The starting design is a nanobody, a single antibody variable domain, set against a CesT family type III secretion system chaperone from Oxalobacteraceae.

Target sequence: MPKNIRLLLETRGVSVRECLRTDGRYSLAYDGGRLDVYPLAGGRLVLETMLAELPTETSQRRVMLESALRYSTSQMKIRQDTLAQTPAADALVLQCELDSTASLLDMEASVSQFLNAAERWRRVLRPTQKSESVPWQR

Starting nanobody: QVQLVESGGGLVQAGGSLRLSCAASGITGPFASMAWYRQDPGKQRALVARIFLSGRADYDDSVKGRFTISRDNAKNTVHLQMNSLKPEDTAVYYCNALARGSFGGYWGQGTQVTVSS

Backbone model:
């Protein structure tokens, strides 16, 4: 693991050794979910986080995938994140690549921006919530 | 709301000393790490010293042996004792504090240190 991503984790009290999974990913919990970090060929890093489980019911699955495609199209000129399915096709994940030579401050900014983008995706993929306000009274 | 407030900066002659302090408010429990960064005009902030909850301290090579970082976890305060100051130590110094188990972190507003020849 590159020095600066290791330092990013350690400065927040995250044990790098305890985050390592058998598949070679570093997986850590944060207050918005889980973040996976893993290397690619050529010395780059991938950030990955789960956005939603895919429904097993065909109609619900199609609606979610259509919403994901529309939102992805709207984001193409803003961010370079990749929307993907897990290999088992049971969840949608968001991915982005990091430069492994980036400074600690730049890596922190990139991770924060990525996690903020992931939260926006999660809101798009959630069903519309019922209003929690007092209903119209007459 | 978390706030970091630096103090202790100012003008000092070369060879002199300053003690920077940074007090955190608005949080329960200690930060996982606290640090001092410096910023020169037109440049990115650079690490000067960092201290972990364990008390382990890391320093930039240019300040080793001259600067000492320390923390008081009960008060959520970090200090930087700056001895044998040189004109090249002139910069704005920022306090940084990083939360445990999250990607949240906080910065102070900065304090000017000026070292005259």
């Amino acid at each position: 693991m590159p020095k600066n991503i290791r330092l990013l984790l350690e400065t927040r009290g995250v044990s790098v050794r305890e985050c390592l999974r058998t598949d070679g990913r570093y997986s850590l919990a944060y207050d918005g979910g889980r973040l996976d970090v893993y290397p690619l060929a050529g010395g780059r890093l991938v950030l990955e986080t789960m956005l939603a489980e895919l429904p097993t019911e065909t109609s619900q699955r199609r609606v979610m995938l259509e919403s994901a495609l529309r939102y992805s199209t709207s984001q193409m000129k803003i961010r370079q994140d990749t929307l993907a399915q897990t290999p088992a096709a049971d969840a949608l994940v968001l991915q982005c690549e990091l430069d492994s030579t980036a400074s600690l401050l730049d890596m922190e900014a990139s991770v924060s921006q990525f996690l903020n983008a992931a939260e926006r995706w999660r809101r798009v993929l959630r069903p519309t919530q019922k209003s929690e306000s007092v209903p119209w009274q007459r | 709301q978390v706030q970091l407030v630096e103090s202790g900066g100012g003008l000092v002659q070369a060879g002199g000393s300053l003690r920077l302090s940074c007090a955190a408010s608005g949080i329960t429990g200690p930060f996982a790490s606290m640090a001092w960064y410096r910023q020169d005009p037109g440049k990115q902030r650079a690490l000067v010293a960092r201290i972990f909850l364990s008390g382990r301290a890391d320093y930039d090579d240019s300040v080793k042996g001259r600067f000492t970082i320390s923390r008081d976890n009960a008060k959520n305060t970090v200090h930087l004792q700056m001895n044998s100051l040189k004109p090249e130590d002139t910069a704005v110094y920022y306090c940084n504090a990083l939360a445990r188990g999250s990607f949240g972190g906080y910065w102070g507003q900065g304090t000017q240190v000026t070292v005259s020849s």

Residues are numbered sequentially along each chain, without an antibody numbering scheme. All structures and outcomes here are computed, so every verdict on binding is a prediction drawn from a modelled interface, with no measurement behind it.

The nanobody's three binding loops gather around the target's helical residues T11 and R12. In CDR1, A32 rests against R12, while S33 touches T11 and hydrogen bonds to its backbone. In CDR2, R50 and F52 both lie against T11, and F52 also reaches the target's E10. In CDR3, L98 touches T11 and R12, G101 and S102 make backbone hydrogen bonds with R12, and F103 sits among the target's R12, Y30, L35, V111 and L115. The framework residues Y37 and W107 meet the target's L105.

Each mutant is compared with the baseline, meaning the best design so far.

Predicted binding after F103P is reduced. The phenylalanine in CDR3 occupies a largely hydrophobic patch around the target's Y30, V111 and L115, and with proline the model cannot place the nanobody confidently. Proline probably fills too little of that space, and it also restricts the backbone.

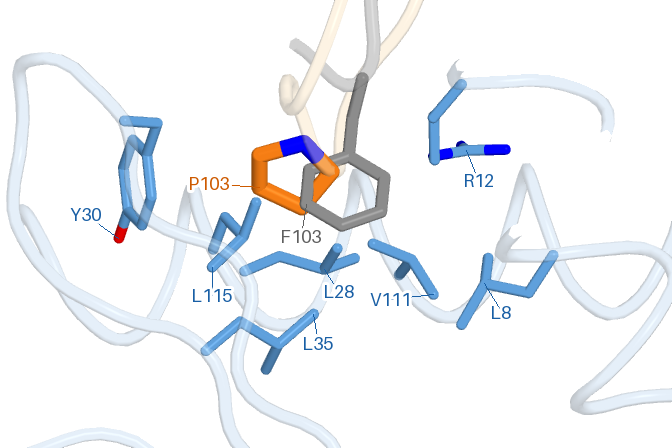
F103P near the target's R12, Y30, V111 and L115, with the old side chain gray, the new one orange and target residues blue. Dashes in these pictures mark polar contacts in a single prediction; only those that persist from model to model count as bonds in the text.

The nanobody bearing R50N is predicted to bind far worse than the baseline. Arginine in CDR2 lies against the target's T11, whereas the asparagine mutant has no reliable pose. The original contact is a packing one, so the reach of the long side chain may be what is missed.

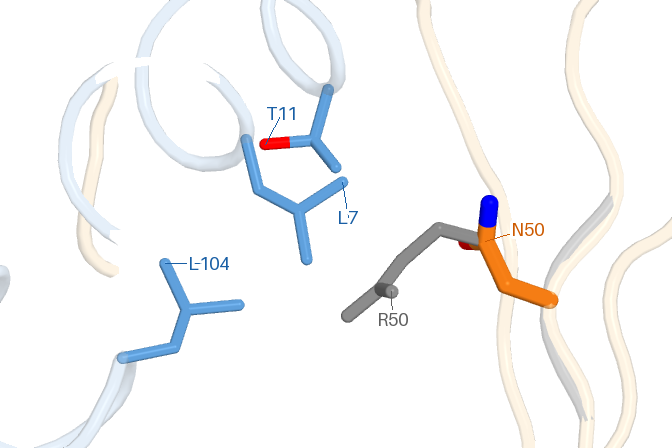
R50N laid onto the earlier design's pose, with the target's L7, T11 and L104.

For S33Y, the predicted effect on binding is unfavorable. Serine in CDR1 hydrogen bonds to the backbone of the target's T11, and with tyrosine the placement becomes uncertain. Tyrosine has a hydroxyl too, but carries it beyond a bulky ring, probably too far out to make the same bond.

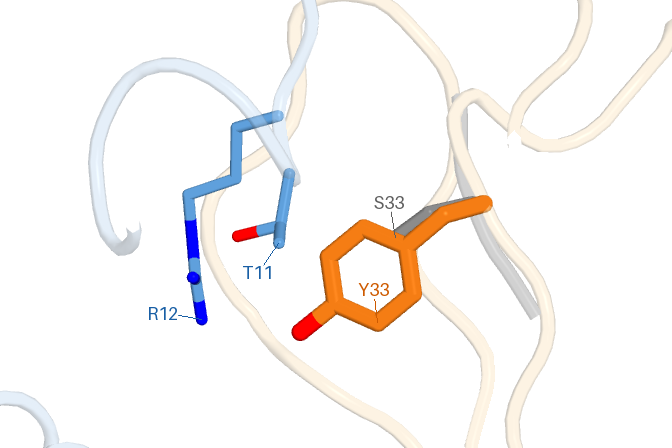
S33Y laid onto the earlier design's pose, with the target's T11 and R12.

After S33A, predicted binding falls sharply, and no trustworthy pose emerges. Alanine is essentially serine without its hydroxyl, so crowding is an unlikely cause. This points to the hydrogen bond with the target's T11 as the important feature.

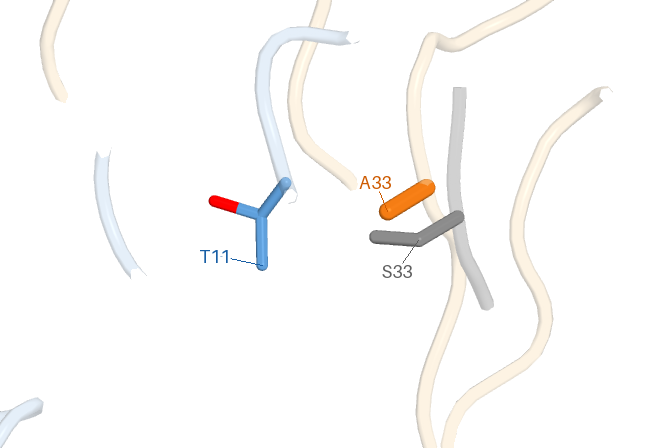
S33A beside the target's T11.

The S33R mutant is expected to bind less well than the baseline, and it too lacks a dependable pose. Arginine can donate hydrogen bonds, but presumably not at serine's short distance from the target's T11. The contacts do not explain why the two large replacements cost less than alanine.

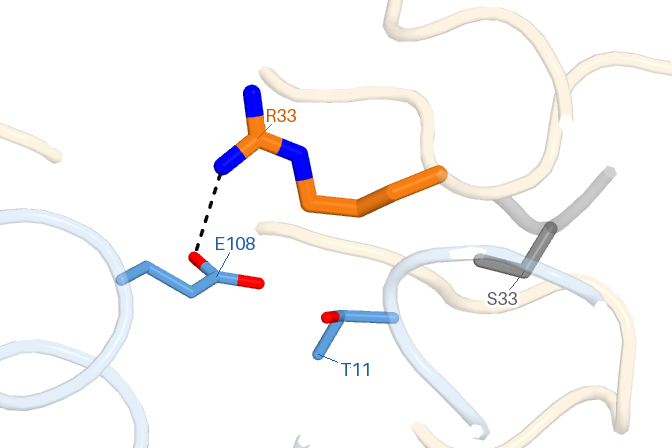
S33R with the target's T11 and E108.

The computed verdict on F103Y is unfavorable. Phenylalanine's contacts with the target's hydrophobic patch give way to an uncertain pose. Only a hydroxyl has been added, which suggests that the patch has no room or no polar partner for it. The starting design is still the baseline.

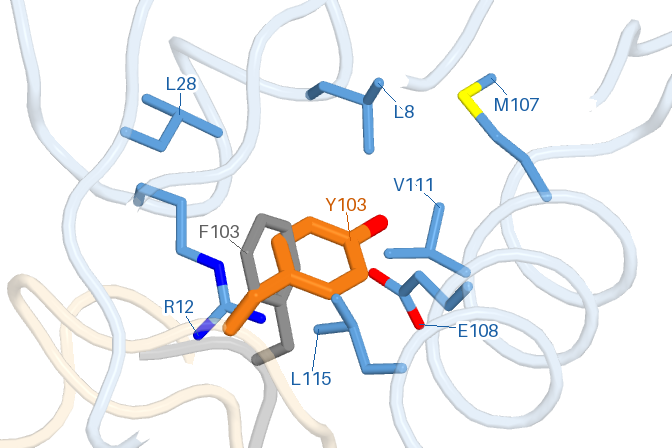
F103Y among target residues including L8, R12, V111 and L115.

Predicted binding after G101R is improved. Glycine in CDR3 makes a backbone-to-backbone hydrogen bond with the target's R12, while arginine makes one with D31, in a target loop. A positive side chain plausibly suits that acidic neighbor, although the new bond itself involves only the main chain. G101R joins the baseline.

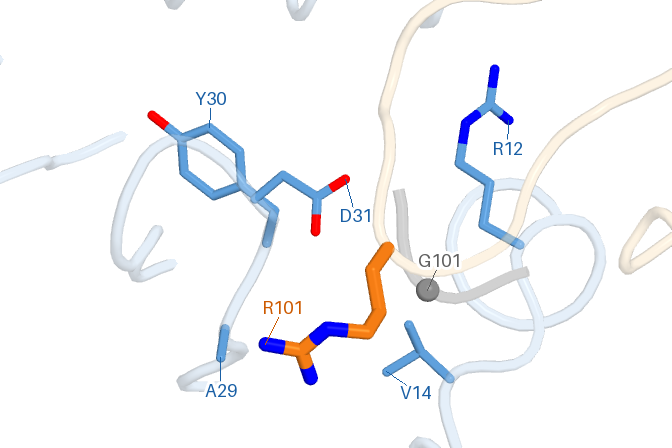
G101R with the target's R12, V14, A29, Y30 and D31.

The nanobody bearing G104P is predicted to bind far better than the baseline. This CDR3 glycine only grazes the target's R12 and S112, whereas proline settles against S112. Nearby, the binder's R100 gains a hydrogen bond to the backbone of the target's G13, contact with V14 and a salt bridge with E18. The binder's Y37 loses the target's L105, and F103 gives up a backbone bond to R12 and contact with L28.

Proline restricts backbone rotation, so it may hold CDR3 in a shape that presents R100 well. A mutation can matter through its neighbors as much as through its own contacts. The baseline is now G101R+G104P.

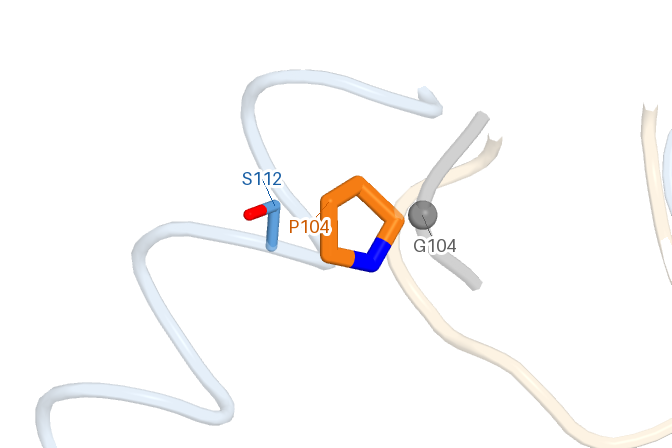
G104P beside the target's S112.

For G105I, the predicted effect is strongly unfavorable. This CDR3 glycine just brushes the target's R12 and E108, and isoleucine leaves the complex without a settled pose. A branched side chain may not fit there, or the loop may need a backbone conformation that glycine adopts more easily.

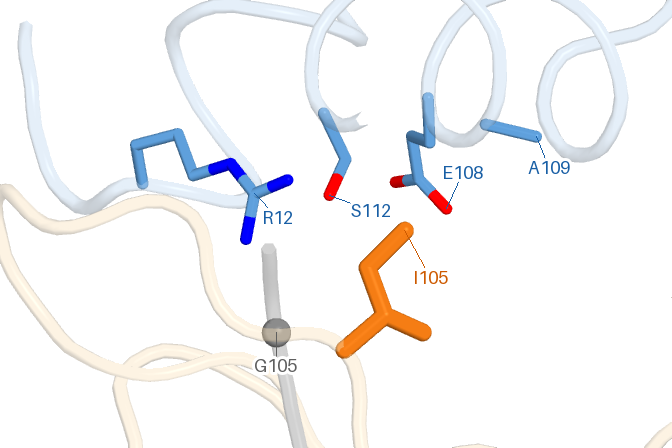
G105I with the target's R12, E108, A109 and S112.

After F52Y, predicted binding is about the same. Tyrosine in CDR2 lies against the target's E10 and T11 just as phenylalanine does. The added hydroxyl seems to be tolerated without contributing anything, and the baseline keeps F52.

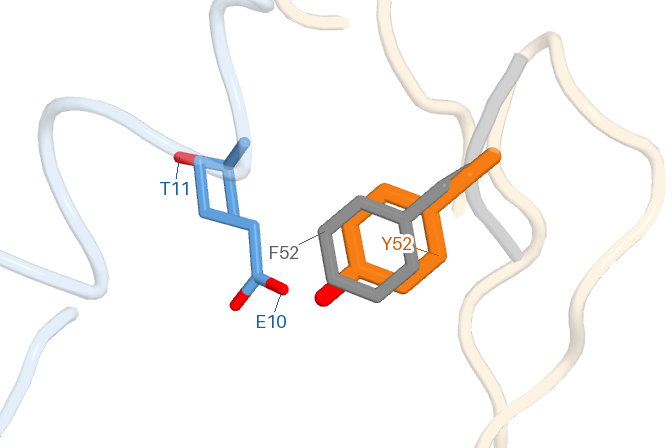
F52Y beside the target's E10 and T11.

The R50Q mutant is expected to bind far worse than the baseline. Arginine's contact with the target's T11 again gives way to an unreliable pose. Glutamine is longer than asparagine, yet both are neutral and shorter than arginine, so these mutants cannot tell us whether length or charge matters more.

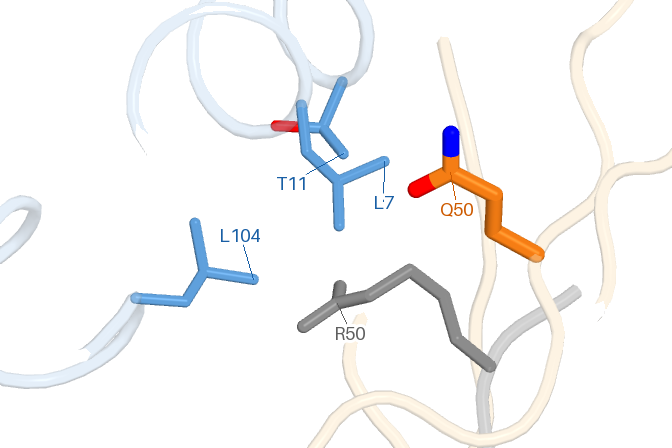
R50Q with the target's L7, T11 and L104.

The computed verdict on L98F is unfavorable. In this baseline, the CDR3 leucine touches the target's T11, and phenylalanine adds R12 and E108. The binder's Y37 regains the target's L105, and R101 gains a backbone bond with R12 and contact with V14. However, the binder's R100 loses V14 and its salt bridge with E18. The larger ring appears to rearrange the loop at a cost that its extra contacts do not repay.

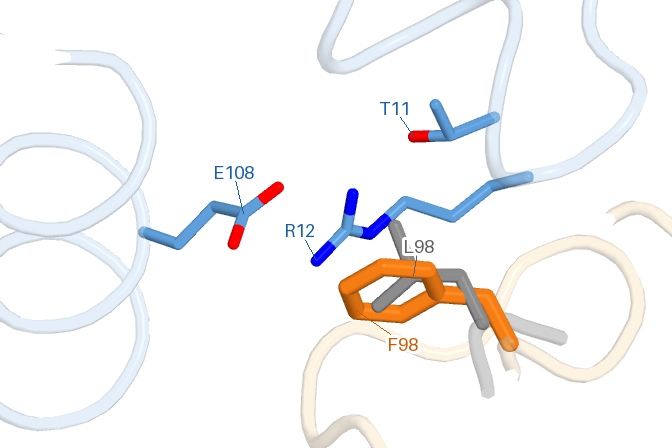
L98F with the target's T11, R12 and E108.

Predicted binding after F52N is reduced. Phenylalanine rests on the target's E10 and T11, but asparagine keeps no lasting contact, and the binder's R56 loses a salt bridge that it makes with E10 in the baseline. New hydrogen bonds from the binder's A99 backbone to the target's R12, and from S102 to D31, do not compensate. A small polar side chain seems to support this edge of the interface poorly.

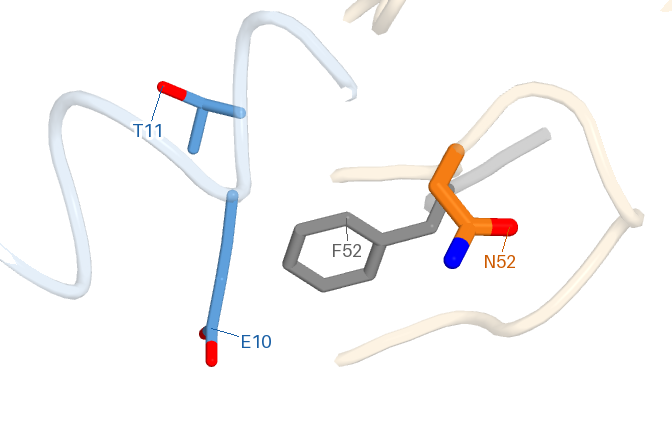
F52N near the target's E10 and T11.

The nanobody bearing P104D is predicted to bind far worse than the baseline. Proline sits against the target's S112, while the aspartate mutant cannot be placed with confidence. The mutation removes the backbone constraint and puts a negative charge beside the target's helix, and either could be responsible.

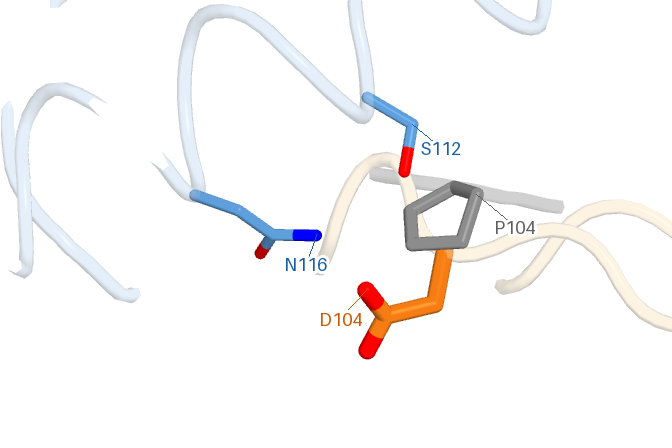
P104D with the target's S112 and N116.

For S33L, the predicted effect is strongly unfavorable. Leucine still touches the target's T11 but cannot make serine's hydrogen bond. The binder's R50 and F52 both lose T11, and R100 loses V14, although L98 gains the target's E108 and A99 gains a backbone bond to R12. Like the other replacements here, this suggests a need for a small hydroxyl-bearing side chain close to the target's backbone.

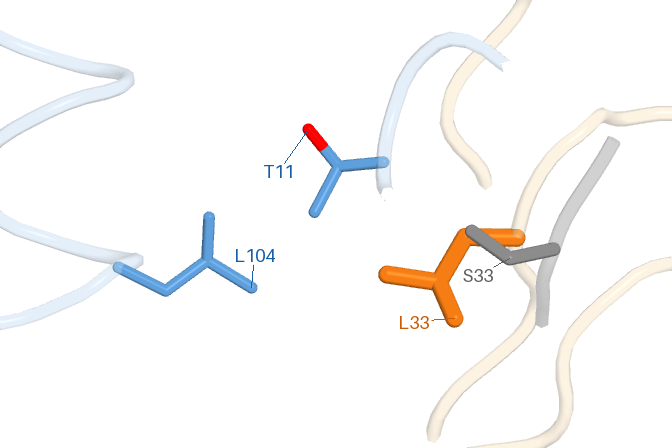
S33L with the target's T11 and L104.

After F103V, predicted binding is weaker. Valine keeps the target's Y30, V111 and L115 and adds S112, but loses phenylalanine's contact with R12. Hydrophobicity alone therefore seems insufficient. Taken with proline and tyrosine, this suggests that the patch prefers a full-sized ring with no polar tip.

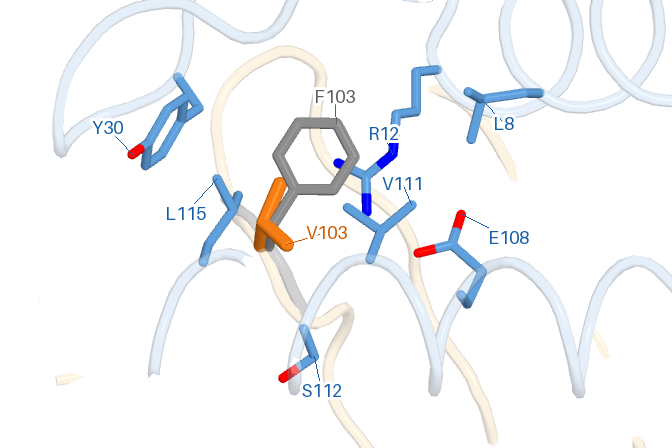
F103V among target residues including R12, Y30, V111, S112 and L115.

The F52W mutant is expected to bind less well than the baseline. Tryptophan trades phenylalanine's packing against the target's E10 and T11 for a hydrogen bond to the E10 backbone. The binder's S102 gains a hydrogen bond to the target's D31, but the salt bridge from R56 to E10 breaks, as it does with asparagine. The double ring may be too bulky to leave that pairing intact.

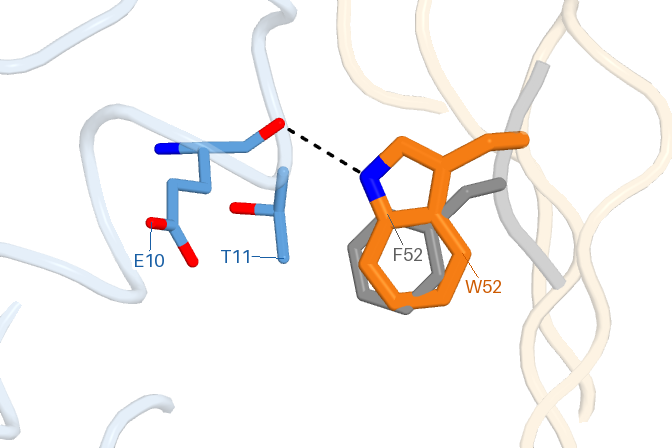
F52W beside the target's E10 and T11.

The computed verdict on F52L is favorable. Leucine touches the target's E10 and T11 more lightly than phenylalanine, but the R56 salt bridge survives. The binder's L98 gains the target's E108, and A99 gains a backbone hydrogen bond to R12. A modest hydrophobic side chain may let CDR3 settle while still supporting CDR2. The new contacts alone do not explain the gain, since both also appear with S33L. F52L is carried forward.

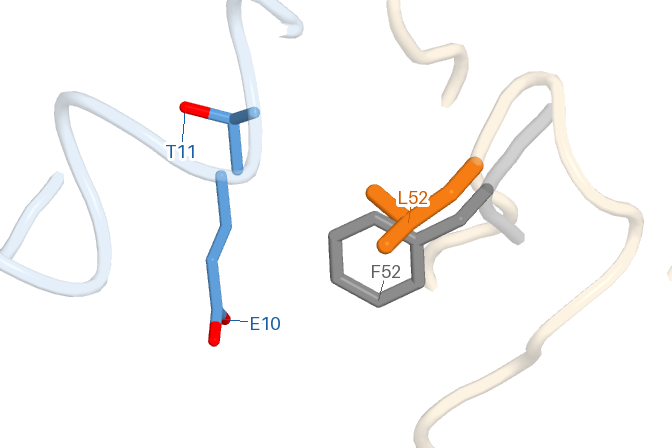
F52L near the target's E10 and T11.

The best design overall is F52L+G101R+G104P. It is predicted to bind far better than the starting nanobody, and its interface is modelled with confidence.

Final nanobody: QVQLVESGGGLVQAGGSLRLSCAASGITGPFASMAWYRQDPGKQRALVARILLSGRADYDDSVKGRFTISRDNAKNTVHLQMNSLKPEDTAVYYCNALARRSFPGYWGQGTQVTVSS

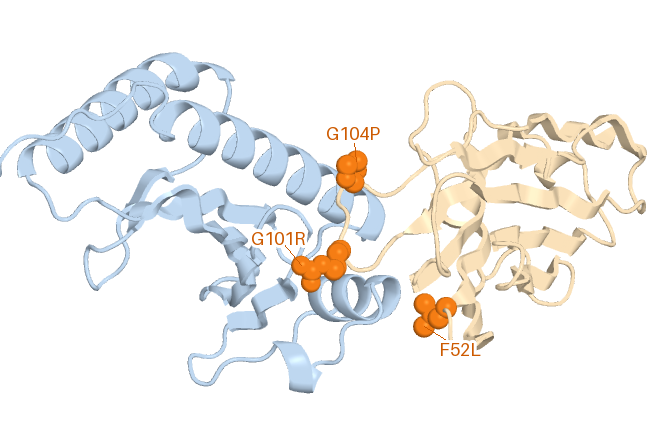
The whole final complex, with the target pale blue, the binder pale orange and the side chains that differ from the start as orange spheres.

The predictions favor a binder that closely surrounds the target's T11 and R12. They call for serine at binder position 33, bonding to the T11 backbone, with arginine at 50 and leucine at 98 alongside. At 52, leucine does best, and phenylalanine and tyrosine are tolerated. Asparagine and tryptophan, which both break the salt bridge between the binder's R56 and the target's E10, are disfavored.

In CDR3, the predictions favor phenylalanine at 103 for the patch around the target's Y30, V111 and L115, followed by proline at 104 and glycine at 105. Two binder arginines pair with acidic target residues in the final model, R100 with E18 and R101 with D31. The changes to avoid are removing or repositioning the hydroxyl at 33, putting a neutral amide at 50, shrinking the ring at 103 or making it polar, placing aspartate at 104, and adding bulk at 98 or 105.